The starting design was an antibody Fv directed at the catalytic subunit of molybdopterin synthase from Luteolibacter.

Target sequence: MHIEIHFTFESIQRPAANFPNREIGTELEFQGIVRELENGRALQGLQYEAYEPMARQVLAKHFAELAQIHPCESVIFIHRLGWVPVGEASLYIRVLSAHRGEALSFLAESVNRLKLDVPIWKQVKEP

Starting design: VH: EVQLVESGGGLVQPGGSLRLSCAASGFTVDDYVIHWVRQAPGKGLEWVAGIYLYVDFTYYADSVKGRFTISADTSKNTAYLQMNSLRAEDTAVYYCARAPLKGPLILEYWGQGTLVTVSS VL: DIQMTQSPSSLSASVGDRVTITCRASQDINRNLAWYQQKPGKAPKLLISWASSLQSGVPSRFSGSGSGTDFTLTISSLQPEDFATYYCQQTKELPATFGQGTKVEIK

Co-folded model of the target and the binder:
């Protein structure tokens, strides 16, 4: 499986549609979008921080394990760091596979593992 | 209640080896990142190594890379620091500590420390 | 690596004094700073995270401020139990790095 893990401080750019072979039948894309919170306040964005070396290793381990369970051809993971305004993506994941079932399962479990233990976190800029 | 207890410190000659243990209670060692931090006599704090056993993540300070190995054993709920090729500058009290899985490296729980002395 | 420099190295103060300790980072760390208290023969104790967030159970006479490269720990009215060594730590990147420490002694 081809694994790409990227961190950026700029707006996420959708990766080019360069498929590794002609057996690809599914392109699944996911974006996590920063939303306005409802605790009586409108937020303008979120500050994202990470330990990039640790985050890479934890993500790479999870993707390698998930590839054994849900065989896919490629995953591209992009997380934006720094200030991310409301309405903009903080997270992008693209999964390529021959059939949709593997890609759907791989993506769902990837998001669950990201939330569990990957050292990427957010802070509200104002209390 | 969360507790961390270090053991295995002692006197060792330069070039020697020593294995430290960090016994955890009140939590499962592979559910958190376990860290080692050391403090030379009369000196400040120095981070040494960290392990997240669930995904086989380890990370080391440059000062100890290639000489120290951090590990953990879930069946004993214990983390370890194997220290090889010891030098006089490795003399310190060694603490183990627990940090949250997600978030900045903030050391909320500490053991009592174990003294390692590297001397002829 | 991010270098952390504390000032002063030591200070003498009386009970009731206002004490200020500073910490400088070698590069912008936003508010990624923690403060620890350490008494002789004991492990460090976390006081403050995110430059200014007081940990549960820490007395309100402790406060932290700053962002970017310059940070301050303040004890508004020093108590007998506050005579200790204080360390700052940057939490922005690995490896974690600490200031050299500030020893607060009885005058």
């Amino acid at each position: 499986m081809h694994i790409e893990i990227h961190f950026t401080f700029e707006s996420i750019q959708r990766p080019a549609a360069n498929f590794p072979n002609r057996e690809i039948g599914t392109e699944l894309e996911f974006q996590g979008i920063v939303r306005e919170l409802e605790n009586g306040r409108a937020l303008q964005g979120l500050q994202y921080e990470a330990y990039e070396p640790m985050a890479r290793q934890v993500l790479a381990k999870h993707f390698a394990e998930l590839a054994q369970i849900h065989p896919c051809e490629s995953v591209i993971f992009i997380h934006r760091l720094g200030w991310v305004p409301v309405g903009e993506a903080s997270l992008y994941i693209r999964v390529l596979s021959a059939h949709r079932g593997e890609a759907l399962s791989f993506l769902a479990e990837s998001v669950n593992r990201l939330k569990l233990d990957v050292p990427i976190w957010k802070q509200v800029k104002e209390p | 209640e969360v507790q961390l207890v270090e053991s295995g410190g002692g006197l060792v000659q330069p070039g020697g080896s020593l294995r430290l243990s960090c016994a955890a209670s009140g939590f499962t060692v592979d559910d958190y990142v376990i860290h080692w931090v050391r403090q030379a006599p009369g000196k400040g704090l120095e981070w040494v190594a960290g392990i997240y056993l669930y995904v086989d993540f380890t990370y080391y300070a440059d000062s100890v890379k290639g000489r120290f190995t951090i590990s953990a054993d879930t069946s004993k709920n214990t983390a370890y620091l194997q220290m090889n090729s010891l030098r006089a500058e490795d003399t310190a009290v060694y603490y183990c500590a627990r940090a949250p899985l997600k978030g900045p490296l903030i050391l909320e729980y500490w053991g009592q420390g174990t003294l390692v002395t590297v001397s002829s | 690596d991010i270098q952390m420099t504390q000032s002063p190295s030591s200070l003498s103060a009386s009970v009731g004094d206002r004490v200020t300790i500073t910490c400088r980072a070698s590069q912008d760390i936003n508010r990624n700073l923690a403060w620890y208290q350490q008494k002789p023969g004991k492990a460090p104790k976390l006081l403050i995270s995110w430059a200014s967030s007081l940990q549960s159970g820490v007395p309100s006479r402790f406060s932290g401020s700053g962002s970017g490269t310059d940070f301050t720990l303040t004890i508004s009215s020093l108590q007998p139990e506050d005579f200790a060594t204080y360390y700052c730590q940057q939490t922005k990147e690995l490896p974690a790095t600490f200031g050299q420490g500030t020893k607060v002694e009885i005058k």

All structures and binding effects described here were computed, and none was measured by experiment. Numbering is sequential along each chain; binder residues are marked heavy or light, and unmarked residues are the target's.

In CDR-H3, heavy K102 hydrogen-bonded to the backbone of L114, V118 and I120, while heavy L101, P104 and L105 rested on D117, W121 and Y51, respectively. CDR-H2 lay along a target helix, where heavy F57 covered M54 and Q57 and heavy D56 formed a salt bridge with K61. The light chain met E49, Y51 and Q123.

The first candidate changed F to Y at heavy position 57, R to I at light position 31 and N to W at light position 32. Its predicted engagement of the target waned. Heavy Y57 added P53 to its contacts, light I31 reached Q123, and light W32 spread over E49, W121 and Q123. Heavy Y52 and K102, however, stopped packing against D117, so the added bulk may have disturbed the fit elsewhere.

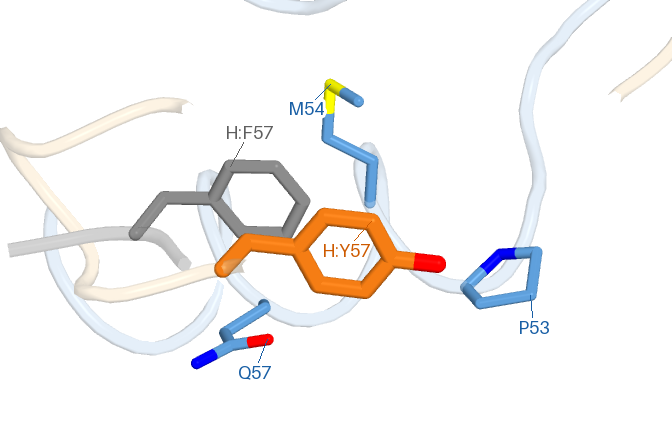
The change of F to Y at heavy position 57 is shown beside P53, M54 and Q57, with the old side chain gray, the new one orange and target residues blue. In every panel, a dashed line is a polar contact in that particular model; some don't hold up in repeat predictions, and the text doesn't count them.

The second candidate changed L to R at heavy position 101. Set against the starting design, it was a stronger binder in the model. Leucine had touched only D117, whereas arginine lay against L116 too, and the light chain gained contacts with W121 and Q123. A long, positive side chain plausibly suited the acidic D117, although no salt bridge appeared. This design became the incumbent, the best so far and the base for further changes.

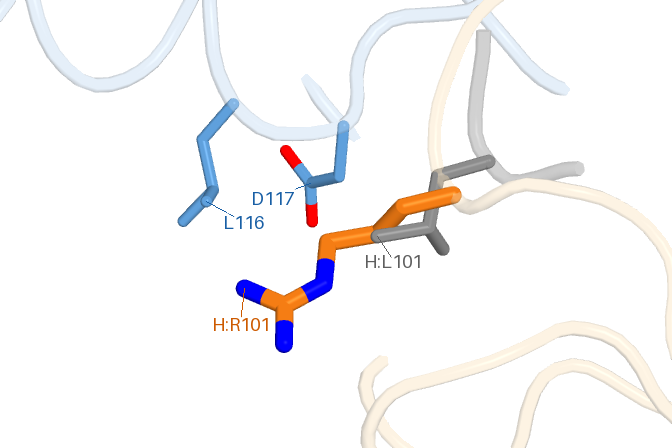
The change of L to R at heavy position 101 is shown with L116 and D117.

Next, the heavy chain received V to I at position 33, D to Q at position 56 and F to T at position 57. The binder's modelled hold loosened. Heavy I33 settled on M54, but heavy Q56 found no lasting partner, and heavy T57 kept Q57 while giving up P53 and M54. Losing the aromatic cover on the helix was a likely cost, though it was not tested alone.

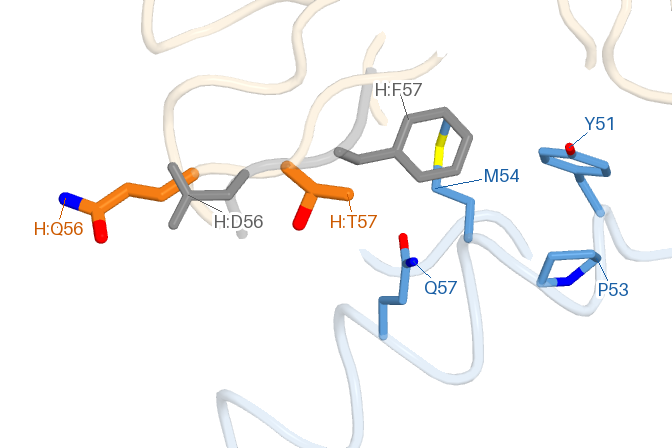
The heavy changes F to T at position 57 and D to Q at position 56 are shown with Y51, P53, M54 and Q57.

The fourth candidate combined G to Y at heavy position 103, L to F at heavy position 105 and L to F at light position 94. It was expected to bind far more tightly. Heavy Y103 lay against W121, which glycine had only grazed; heavy F105 met Y51, where the incumbent's leucine had no stable contact; and light F94 reached M54 as well as Y51. Heavy R101 also formed a salt bridge with D117, and heavy P104 settled on M54 and P119. Broad rings probably buried the target's aromatic side chains more fully. All three changes passed into the new incumbent.

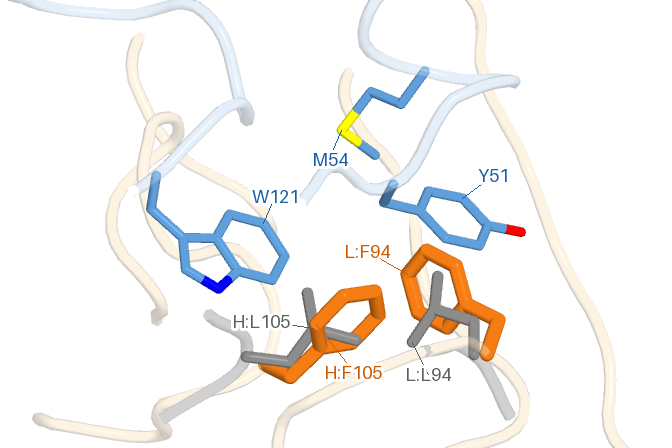
The changes of L to F at light position 94 and heavy position 105 are shown with Y51, M54 and W121.

The change of F to Y at heavy position 57 then returned alone. Predicted engagement persisted essentially unchanged. The ring still covered Y51, P53 and M54, and the residue gained a hydrogen bond to Y51, which perhaps only repaid the cost of taking a hydroxyl out of water. Phenylalanine was retained.

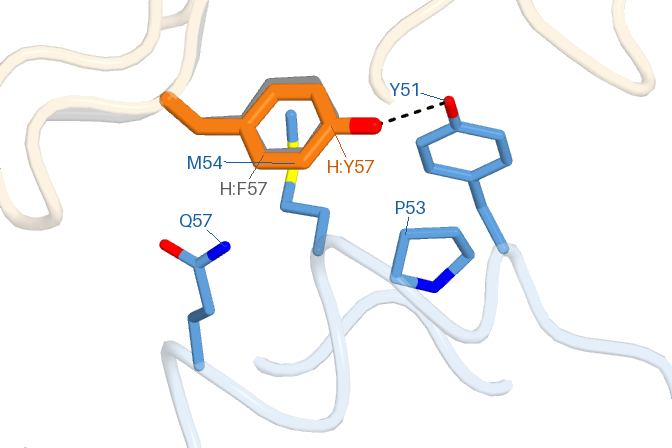
The change of F to Y at heavy position 57 is shown with Y51, P53, M54 and Q57.

The sixth candidate carried K to V at heavy position 102, P to K at heavy position 104 and N to Y at light position 32. Against the incumbent, it was predicted to be a far weaker binder. Heavy K102 had hydrogen-bonded to the backbone of L114, K115, V118 and I120, a stretch that valine merely brushed, and the salt bridge from heavy R101 also vanished. Heavy K104 bonded to the D117 backbone and light Y32 added packing on E49 and W121, without making up the deficit. Lysine's amino group can donate to several carbonyls at once, and its removal from that site was probably the main loss.

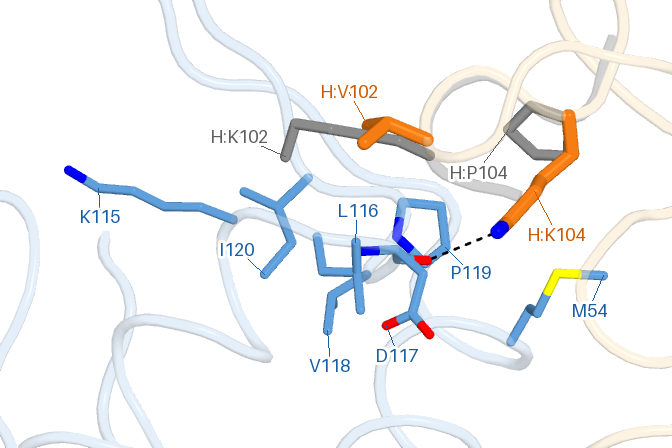
The heavy changes K to V at position 102 and P to K at position 104 are shown with M54 and K115 through I120.

With R to I at light position 31, the computed hold on the target was about the same. A backbone hydrogen bond to Q123 gave way to packing on that residue, while light N30 picked up a bond to it. The exchange appeared even, and the incumbent stood.

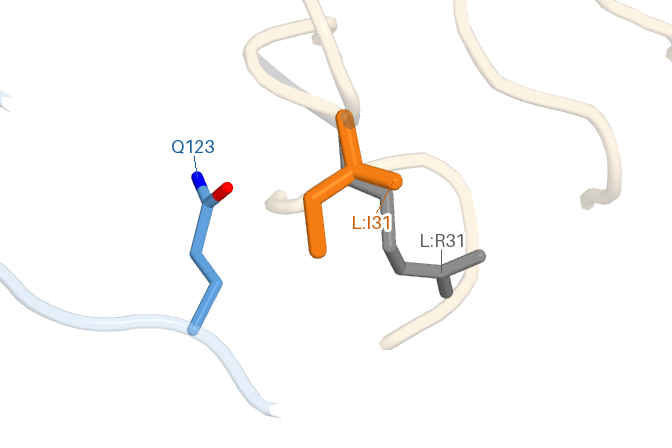
The change of R to I at light position 31 is shown beside Q123.

With R to G at light position 31, the binder was expected to bind about as tightly as the incumbent. Glycine preserved the backbone hydrogen bond to Q123, and light N30 gained contact with Q47. Arginine stayed, though its side chain seemed to contribute little.

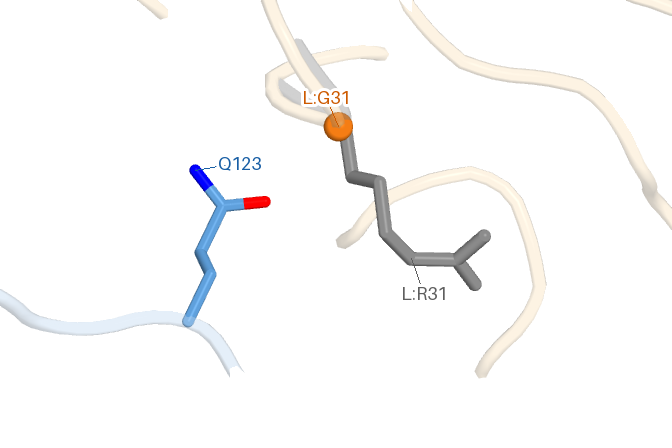
The change of R to G at light position 31 is shown beside Q123.

The ninth candidate changed V to G at heavy position 55, Y to W at heavy position 59 and R to K at light position 31. Modelled engagement waned sharply. Heavy V55 had nestled against Q57, V58 and K61, whereas glycine offered only a backbone bond to Q57. Heavy W59 gained packing and a hydrogen bond at Y51, but heavy F57 lost its contact there. Since light position 31 had proved tolerant, the stripped helix contact or crowding near Y51 seemed the likelier cause.

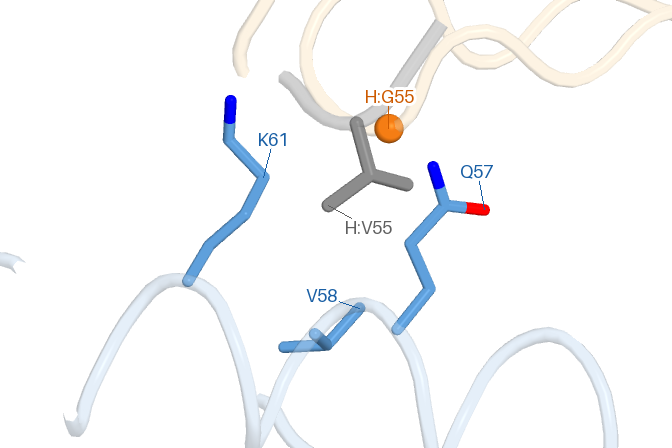
The change of V to G at heavy position 55 is shown with Q57, V58 and K61.

The tenth candidate altered the heavy chain by Y to F at position 59, R to I at position 101 and P to S at position 104. It was a weaker binder than the incumbent in the model. Heavy F59 gained contact with Y51, but isoleucine could not keep the D117 salt bridge, and serine scarcely reached M54 and P119. Heavy K102 also lost part of its grip, suggesting that its neighbours helped to position it.

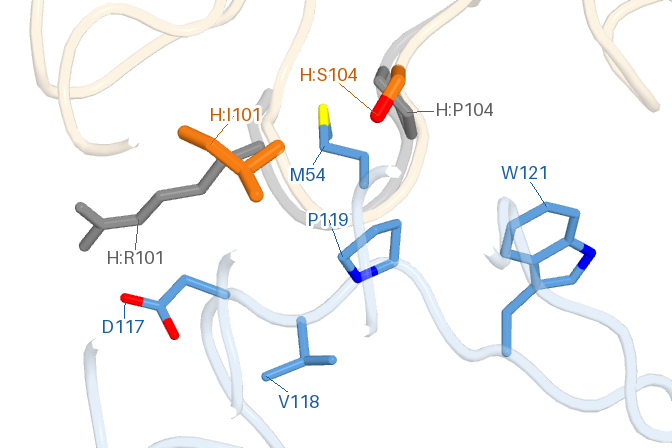
The heavy changes R to I at position 101 and P to S at position 104 are shown with M54, D117 and P119.

Another heavy chain set comprised Y to M at position 59, Y to N at position 103 and P to L at position 104. The predicted hold loosened greatly. Heavy M59 made no persistent contact, and heavy N103 only skimmed W121. Heavy L104 kept proline's partners and added Y51, but heavy F57 and light F94 lost some packing. Uncovering W121 probably mattered, perhaps along with those shifts.

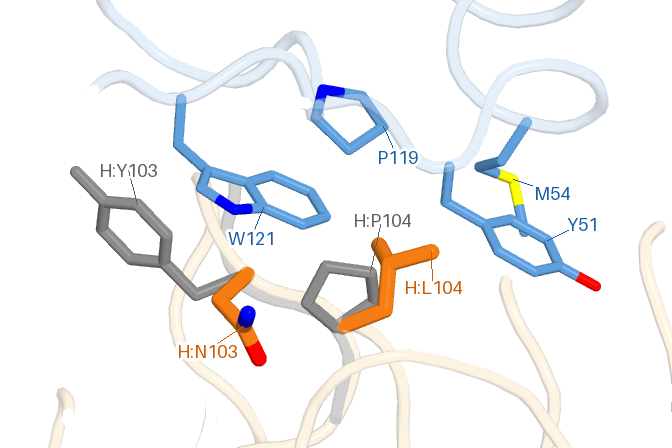
The heavy changes P to L at position 104 and Y to N at position 103 are shown with Y51, M54, P119 and W121.

With F to Y at light position 94, the binder was expected to bind roughly as tightly as before. Tyrosine stayed on Y51 but left M54, as did heavy V33, apparently at little cost. The incumbent was kept.

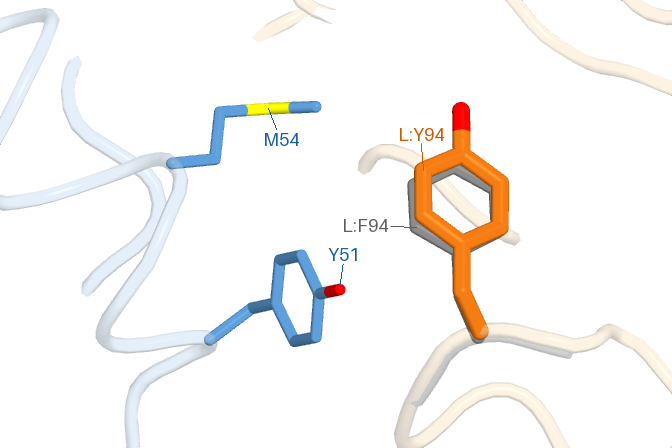
The change of F to Y at light position 94 is shown with Y51 and M54.

The change of F to L at light position 94 restored the starting residue. Computed engagement persisted at about the same level, with leucine touching Y51 but not M54. Phenylalanine remained, but this reversal suggested that the fourth candidate's gain came mainly from one or both of its heavy changes.

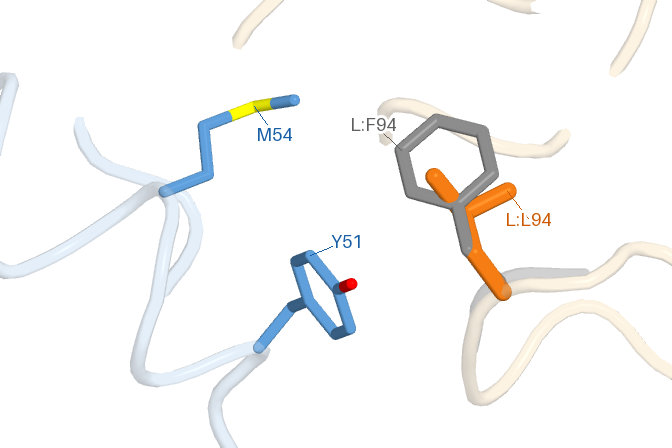
The change of F to L at light position 94 is shown with Y51 and M54.

The fourteenth candidate changed Y to F at position 54, R to L at position 101 and F to T at position 105, all in the heavy chain. Set against the incumbent, it was predicted to be a much weaker binder. Without the hydroxyl, heavy F54 lost the hydrogen bonds to H62 and E65. Heavy L101 touched D117 without a salt bridge, and heavy T105 fell away from Y51. Any of these losses could have contributed.

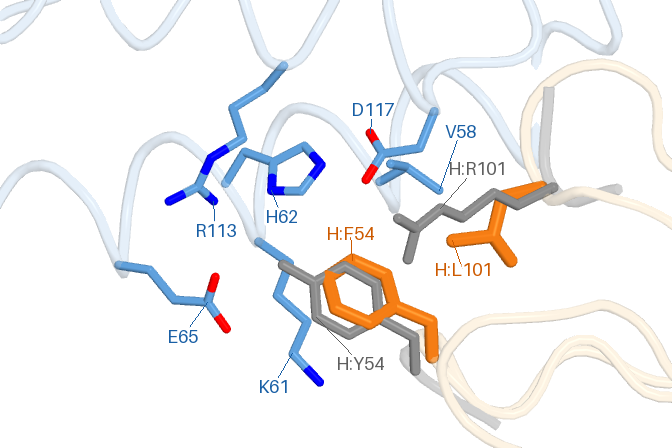
The heavy changes Y to F at position 54 and R to L at position 101 are shown with K61, H62, E65 and D117.

With V to I at heavy position 55, the modelled hold was essentially unchanged. Isoleucine kept valine's contacts with Q57, V58 and K61 and added M54. Valine apparently filled the site well enough, and it was retained.

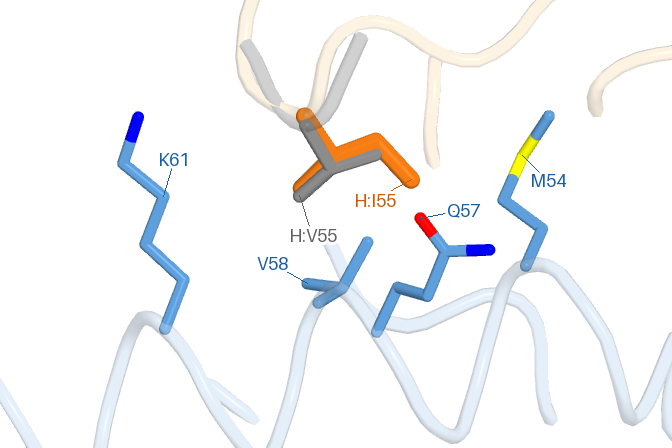
The change of V to I at heavy position 55 is shown with M54, Q57, V58 and K61.

The best design overall was the fourth candidate, carrying heavy R101, Y103 and F105 and light F94. It was predicted to bind far better than the start, and its interface was modelled with confidence.

Final design: VH: EVQLVESGGGLVQPGGSLRLSCAASGFTVDDYVIHWVRQAPGKGLEWVAGIYLYVDFTYYADSVKGRFTISADTSKNTAYLQMNSLRAEDTAVYYCARAPRKYPFILEYWGQGTLVTVSS VL: DIQMTQSPSSLSASVGDRVTITCRASQDINRNLAWYQQKPGKAPKLLISWASSLQSGVPSRFSGSGSGTDFTLTISSLQPEDFATYYCQQTKEFPATFGQGTKVEIK

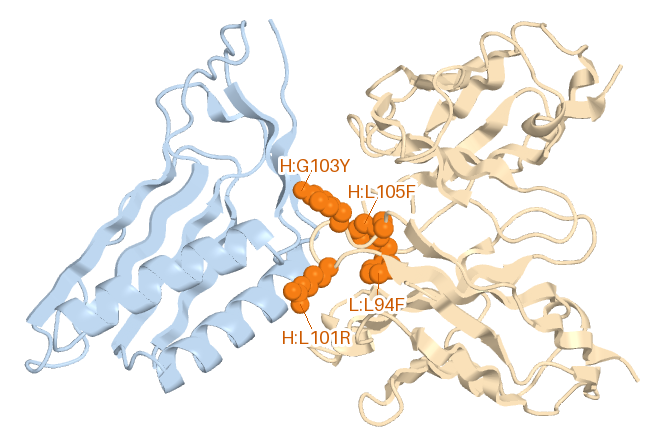
The final complex is shown with the target pale blue, the binder pale orange and the side chains that differ from the start as orange spheres.

The predictions favored a CDR-H3 that paired positive charge with aromatic surface: arginine at heavy position 101 beside D117, lysine at 102 against the target backbone from L114 to I120, tyrosine at 103 on W121, proline at 104 on M54 and P119, and phenylalanine at 105 on Y51. Only the arginine's benefit was isolated; the rest was inferred from grouped changes. Along the target helix, they favored a hydrogen-bonding tyrosine at heavy position 54, a branched hydrophobic residue at 55 and an aromatic ring at 57. Light N32 supplied hydrogen bonds to E49, W121 and Q123, while light position 31 accepted very different residues and light position 94 took leucine or a ring.

The changes to avoid, on the same grouped evidence, were shrinking the heavy chain's packing residues, removing the CDR-H3 charges and placing a large ring at light position 32. Extra contacts alone did not ensure tighter predicted binding.